# Reading a minibinder interface on a carboxymuconolactone decarboxylase-like protein

The target was a protein containing a carboxymuconolactone decarboxylase-like domain, and the sequence used may represent just one domain of it. Its site was largely helical, with aromatic and methionine side chains flanked by polar and charged ones.

Target sequence: MENKRLNMYKAAPELYKAMMSLENALQQTSLTPIEKELIKIRASQINGCAFCLNMHTRDARKIGETEQRIYLLNAWHEAGDLYSESEKAILRLTEEITLISKGGVSAETYQHAEKVLGVSKLAEVIMAAVVINGWNRIAISTELPID

Starting 64-residue minibinder: GPTRAELLEAAKRALRDAHADDDNEGGLRGFRDMKEMAETLSPSQLRTVIAFVAPGDPRFKPYL

Co-folded model of the target and the binder:
Amino acid sequence: MENKRLNMYKAAPELYKAMMSLENALQQTSLTPIEKELIKIRASQINGCAFCLNMHTRDARKIGETEQRIYLLNAWHEAGDLYSESEKAILRLTEEITLISKGGVSAETYQHAEKVLGVSKLAEVIMAAVVINGWNRIAISTELPID
Amino acid sequence: GPTRAELLEAAKRALRDAHADDDNEGGLRGFRDMKEMAETLSPSQLRTVIAFVAPGDPRFKPYL
Repeated sequence: MENKRLNMYKAAPELYKAMMSLENALQQTSLTPIEKELIKIRASQINGCAFCLNMHTRDARKIGETEQRIYLLNAWHEAGDLYSESEKAILRLTEEITLISKGGVSAETYQHAEKVLGVSKLAEVIMAAVVINGWNRIAISTELPID
Repeated sequence: GPTRAELLEAAKRALRDAHADDDNEGGLRGFRDMKEMAETLSPSQLRTVIAFVAPGDPRFKPYL
């Protein structure tokens, strides 16, 4: 599929490098690989980023995520114990950060996430959600092709 | 699937090709910095580099 829009790396290499530096820093967090992929997939579902969904559902499978958990992720509220209490806190926070213009992050969501995750991991989830939302926006704005 | 080593070499190749016509200090420094960073990246992050540096390039499709 030929891309008709700019190549971000060629057009703004220093800004792309800064974005990759932030992405690289996520390796130093306490977030597990599965937790990172859940954040990335859920944000990408909400934003409708086909490129990011294709990449991160593939990555999740490679590290042991199940088809059932991937298929049901957009309905996690109704999936019972398929996701852990920690994963549910991460997912709700990710959704509200992604849909920030719909009212921000509610006090209930923030306080629950802080209680379940602790302050340090809460900060890591917030930043992971910010980073994937940034990638979603770049990929969508430039119509980055899948495969 | 591709090993991390194979993804790293593919990312370096994509970066090298993107800078093939660079003849200024800023462009060459950008290339070196990104190549150095790639040495520390995970397989998933290496695929992000390949996809953004060489979007739609069929040579790199097997790595994505």

All structures and outcomes described here were predicted by computation, and none was measured in an experiment.

In the starting model, binder helix 1 met the target's Tyr9, helix 2 ran past the target's Lys17, Met20 and Asn24, and helix 3 reached the target's Phe51, Trp135 and Leu144. Each mutant was made from, and compared with, the current lead, meaning the highest-ranked design up to that point.

## 1. Phe31Met/Lys61Ser

Phe31Met/Lys61Ser ranked about level with the starting design, which remained the current lead. Position 31 in helix 2 only grazed the target's Tyr9 with either side chain. In helix 4, serine gave up most of lysine's contact with the target's Asp147, suggesting that this contact contributed little.

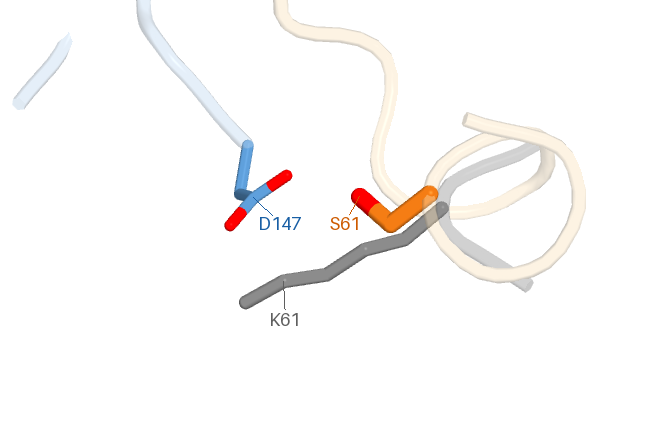
Lys61Ser beside the target's Asp147, with the old side chain in gray, the new one in orange and target residues in blue. The close-ups each come from a single predicted structure, whose polar contacts are dashed; the description keeps to bonds found in a majority of the models.

## 2. Thr48Leu

Thr48Leu ranked higher and became the current lead. Threonine at this helix 3 position had touched the target's Trp135, whereas leucine also reached its Met20, Glu23 and Met55. The longer, nonpolar side chain probably filled a largely hydrophobic space that the small, polar threonine had left partly empty.

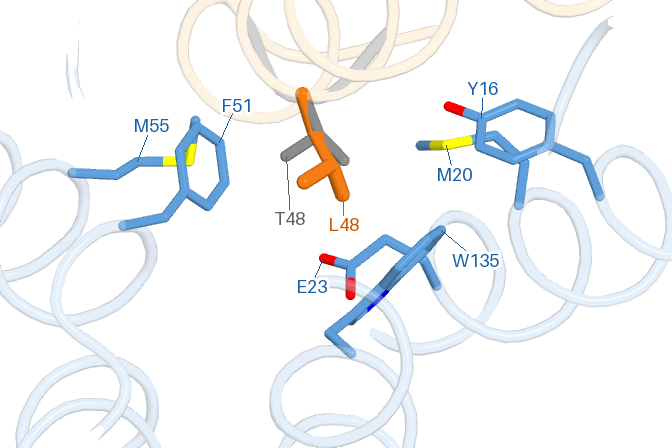
Thr48Leu among the target's Tyr16, Met20, Glu23, Phe51, Met55 and Trp135.

## 3. Leu41Glu

Leu41Glu was computed to be strongly unfavorable and was dropped. Leucine, in the loop between helices 2 and 3, had rested against the target's Met20 and Asn24. With glutamate, the binder could not be placed reliably, so there were no new contacts to interpret. One plausible cause was the cost of stripping water from a charged group beside methionine.

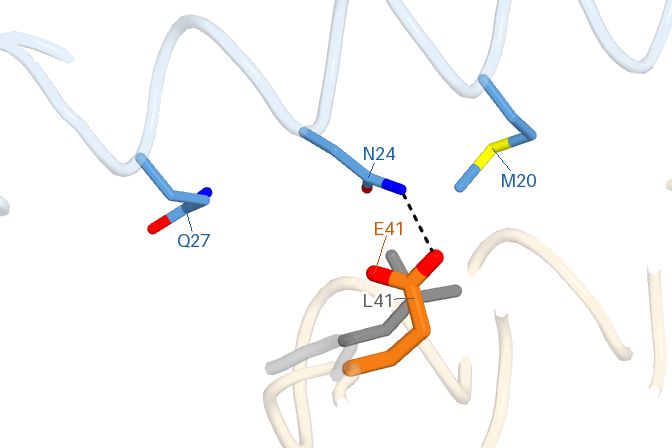
Leu41Glu with the target's Met20, Asn24 and Gln27.

## 4. Gly30Val/Ser42Asn

The modelled interface improved with Gly30Val/Ser42Asn, and both replacements were carried forward. Glycine in helix 2 had scarcely reached the target, but valine lay against its Tyr9, Pro13 and Glu14, while the binder's Arg29 gained a salt bridge to that glutamate. Loop position 42 only brushed the target's Gln27 before and after. The contacts pointed toward valine, although neither replacement was tried alone.

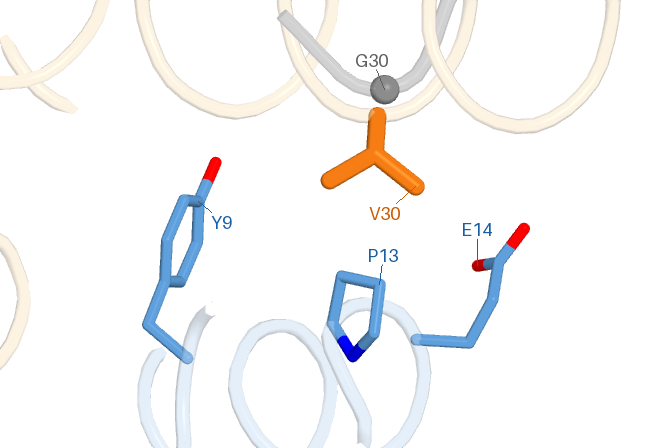
Gly30Val with the target's Tyr9, Pro13 and Glu14.

## 5. Arg47Trp/Val53Tyr

Arg47Trp/Val53Tyr ranked far lower, leaving the current lead in place. In helix 3, Arg47 had formed a salt bridge with the target's Asp59, despite lying near its like-charged Lys62. The binder's Val53 had touched the target's Tyr9 and made a backbone hydrogen bond to its Asn7. No dependable arrangement emerged for the mutant. Lost charge pairing, crowding by the large rings, or both could have been responsible.

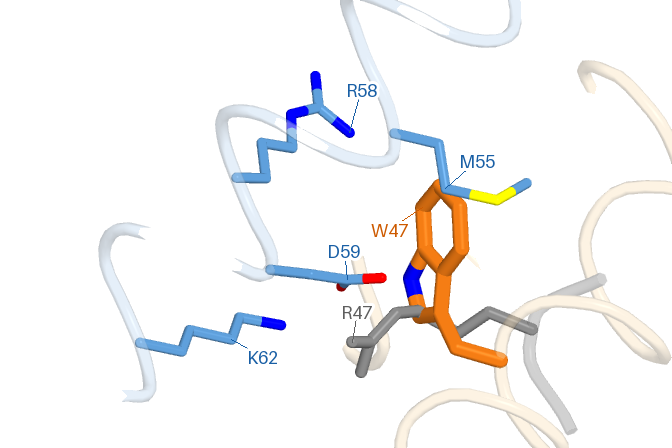
Arg47Trp with the target's Met55, Arg58, Asp59 and Lys62.

## 6. Phe52Leu

With Phe52Leu the modelled interface deteriorated, so phenylalanine stayed. Its ring had projected from helix 3 among the target's Tyr16, Phe51, Trp135, Ile138 and Leu144. Leucine lost the contacts with Phe51 and Ile138. Hydrophobicity alone seemed insufficient here, with the pocket also calling for the reach and broad face of a ring.

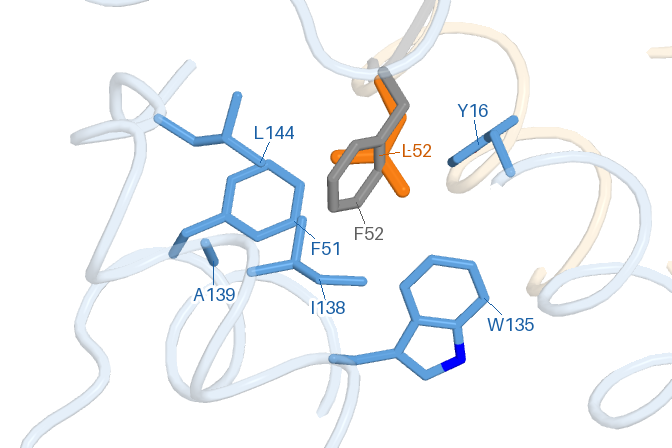
Phe52Leu among the target's Tyr16, Phe51, Trp135, Ile138, Ala139 and Leu144.

## 7. Leu41Asn

Leu41Asn ranked far below the current lead and was discarded. Where leucine had covered the target's Met20 and Asn24, asparagine yielded no trustworthy model of the complex. Asparagine is neutral and close to leucine in size, so charge alone could not explain both this result and that of Leu41Glu. Loss of nonpolar packing was the likelier common cause.

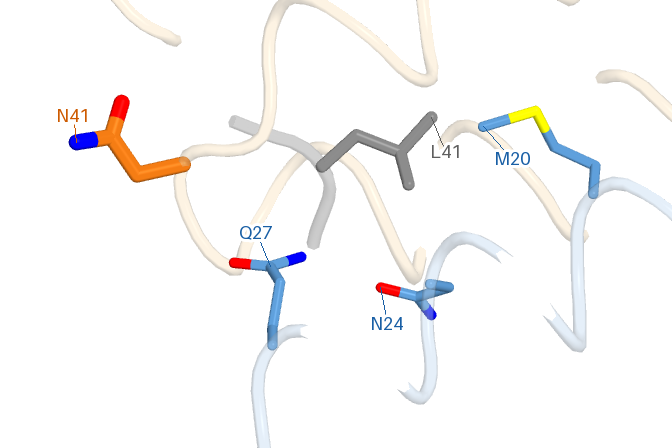
Leu41Asn, overlaid on the earlier design's pose, with the target's Met20, Asn24 and Gln27.

## 8. Met37Leu/Phe52Trp

Met37Leu/Phe52Trp was computed to be unfavorable and was not kept. In helix 2, Leu37 still met the target's Met20 and Asn24 but lost its Ser21. Trp52 retained phenylalanine's partners, added the target's Ala139 and made a backbone hydrogen bond to its Asn7, while the binder's Val53 lost its own bond there. Added contacts therefore did not guarantee a higher rank, and the penalty could not be assigned to either replacement.

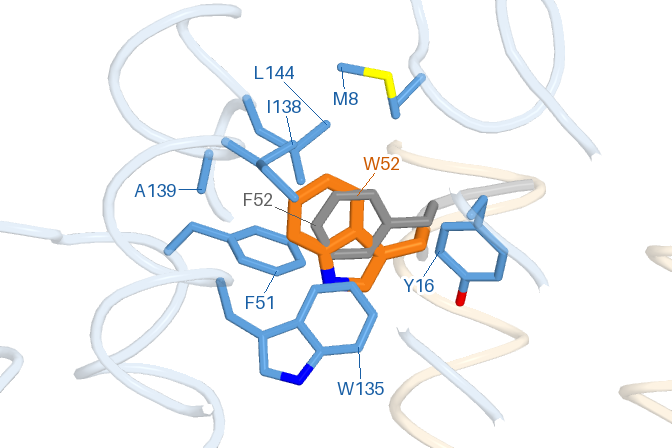
Phe52Trp among the target's Met8, Tyr16, Phe51, Trp135, Ile138, Ala139 and Leu144.

## 9. Ala18Thr

Ala18Thr left the ranking essentially unchanged, and the current lead stood. Alanine in helix 1 had touched the target's Tyr9, and threonine extended that contact to the neighboring Lys10. There appeared to be room for a larger side chain, but little reward for it.

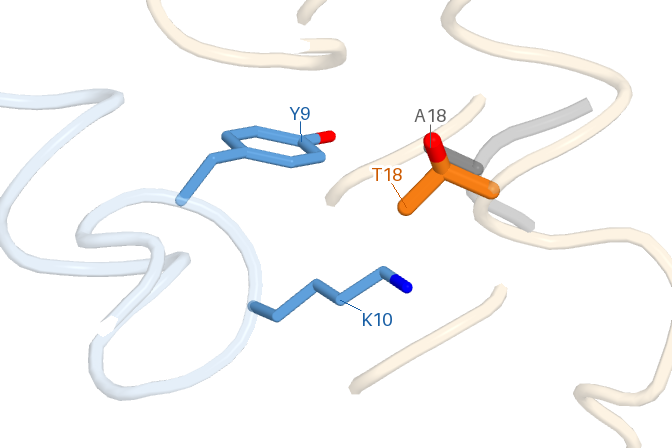
Ala18Thr with the target's Tyr9 and Lys10.

## 10. Gly27Asn

Gly27Asn was computed to be favorable and joined the current lead. Glycine in helix 2 had made no consistent target contact, and asparagine only skimmed the target's Pro13, although the binder's Val30 now reached the target's Lys17. These small changes did not clearly explain the gain. Replacing a flexible glycine may have steadied the local backbone.

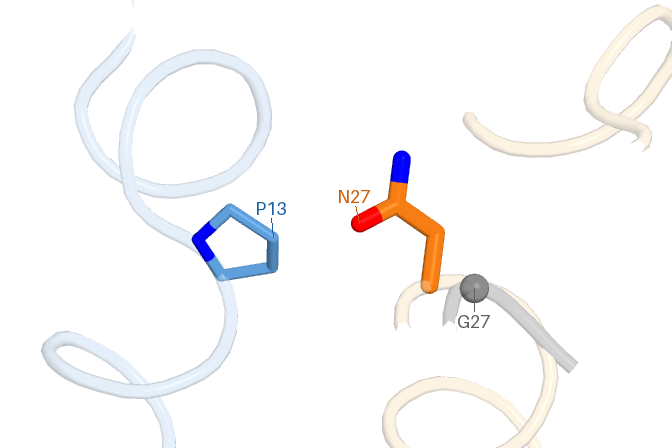
Gly27Asn with the target's Pro13.

## 11. Gln45Lys

Gln45Lys ranked lower and was set aside. Glutamine in helix 3 had lain against the target's Met20, Glu23 and Gln27, hydrogen bonding to Gln27 and to both the backbone and side chain of Glu23. Lysine formed a salt bridge with Glu23 but lost those bonds and approached the target's Lys40. Repulsion and lost hydrogen bonds probably outweighed both the bridge and the new bonds from the binder's Asn42 to the target's Gln27.

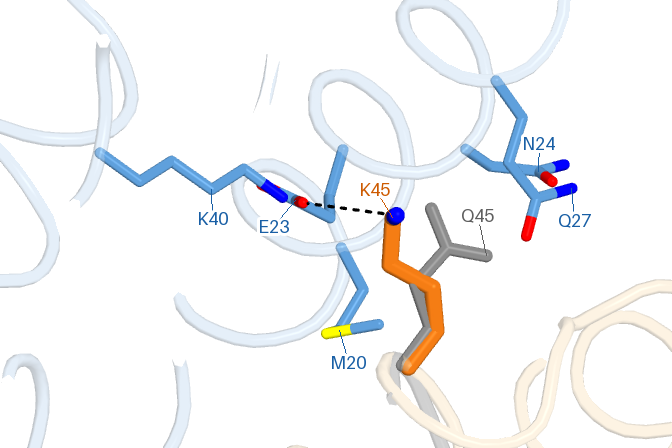
Gln45Lys with the target's Met20, Glu23, Asn24, Gln27 and Lys40.

## 12. Phe31Ile/Gln45Met

The modelled interface deteriorated with Phe31Ile/Gln45Met, and neither replacement was retained. Position 31 remained at the fringe of the target's Tyr9. Met45 touched the target's Glu23 without any of glutamine's hydrogen bonds, and the binder's His19 also lost its hydrogen bond to Tyr9. This fitted a preference for an amide at position 45, though Ile31 could have contributed.

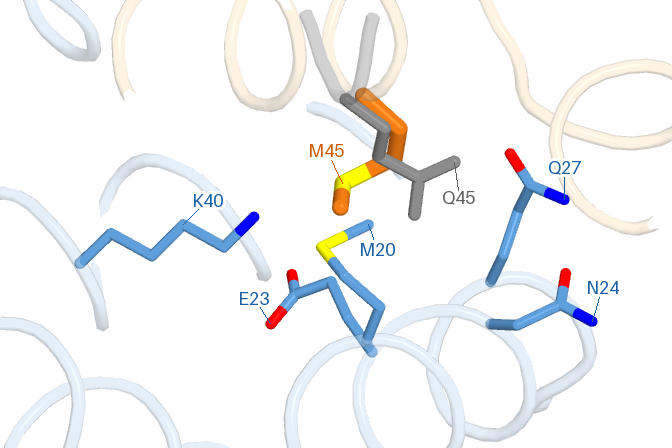
Gln45Met with the target's Met20, Glu23, Asn24, Gln27 and Lys40.

## 13. Thr40Gly

Thr40Gly was computed to be roughly neutral, so the current lead kept threonine. At the end of helix 2, glycine lost the hydrogen bond to the target's Asn24 but preserved the backbone bond to its Gln27. The hydroxyl apparently added little, as can happen when water competes for the same partner.

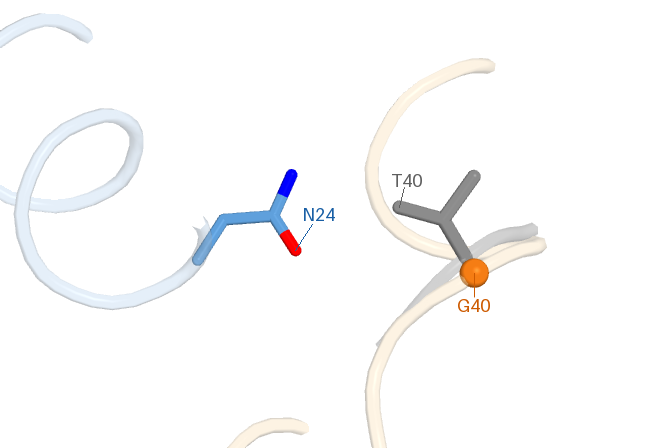
Thr40Gly with the target's Asn24.

## 14. Asp33Glu

Asp33Glu ranked alongside the current lead without displacing it. Both acidic side chains reached from helix 2 to lie against the target's Lys17 and form a salt bridge. The flexible lysine presumably accommodated the extra length.

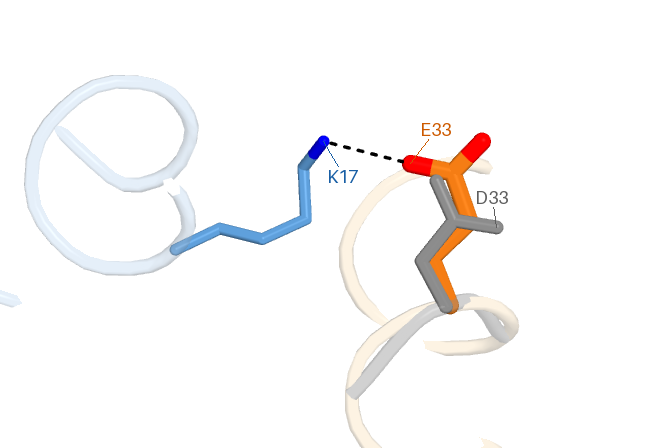
Asp33Glu with the target's Lys17.

## 15. Ala18Val

Ala18Val made no appreciable difference to the ranking and was not carried forward. Like threonine, valine kept the contact from helix 1 to the target's Tyr9 and added its Lys10. Polar and nonpolar side chains of similar shape thus behaved alike, suggesting a permissive position.

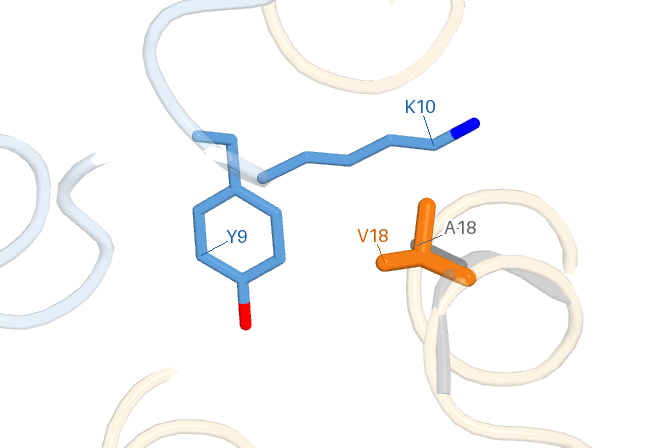
Ala18Val with the target's Tyr9 and Lys10.

## 16. Leu41Phe/Phe52Leu

Leu41Phe/Phe52Leu ranked far lower and was rejected. Phe41 in the loop still met the target's Met20 and Asn24, whereas Leu52 in helix 3 lost the target's Ile138 and Ala139. The salt bridge from the binder's Arg29 to the target's Glu14 also disappeared. Phe52Leu alone had cost less, hinting that a bulky ring fitted poorly at position 41, although that comparison involved an earlier lead.

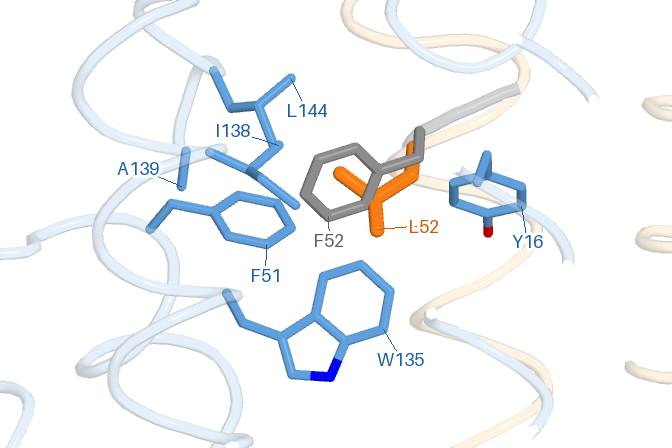
Phe52Leu with the target's Tyr16, Phe51, Trp135, Ile138, Ala139 and Leu144.

## The highest-ranked design

The best design carried Gly27Asn/Gly30Val/Ser42Asn/Thr48Leu. It ranked far higher than the start, and its interface was predicted with confidence.

Final sequence: GPTRAELLEAAKRALRDAHADDDNEGNLRVFRDMKEMAETLNPSQLRLVIAFVAPGDPRFKPYL

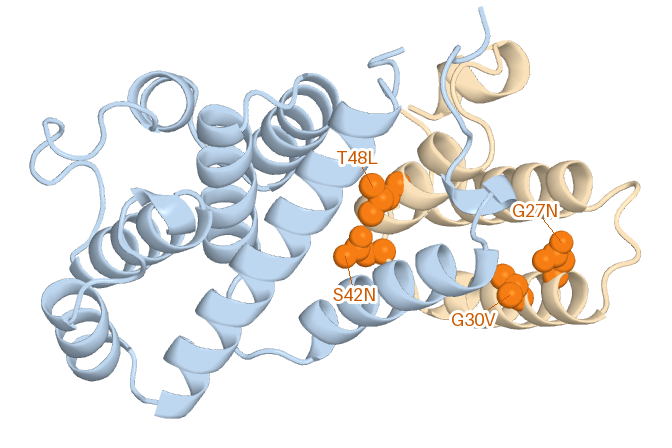
The whole final complex, with the target in pale blue, the binder in pale orange and the side chains that differ from the start as orange spheres.

## What the predictions favored

The predictions favored a closely fitted hydrophobic center. On the binder, this meant Leu41 against the target's Met20 and Asn24, Leu48 among its Met20, Met55 and Trp135, and Phe52 in the pocket lined by its Tyr16, Trp135, Ile138 and Leu144. Beside that center, they favored glutamine at position 45, hydrogen bonding to the target's Glu23 and Gln27. In helix 2, Asn27 was preferred to glycine, as was Val30 when paired with Asn42 in the following loop.

Other binder positions were more forgiving. Position 18 accepted alanine, threonine or valine, position 33 took either acidic residue, and position 40 could do without its hydroxyl.

The clearest things to avoid were a polar or charged residue at position 41, a smaller aliphatic one at 52, and lysine at 45. Methionine at 45, tryptophan at 52 and aromatic rings at 41, 47 or 53 also warranted caution, although each appeared only within a lower-ranked double mutant.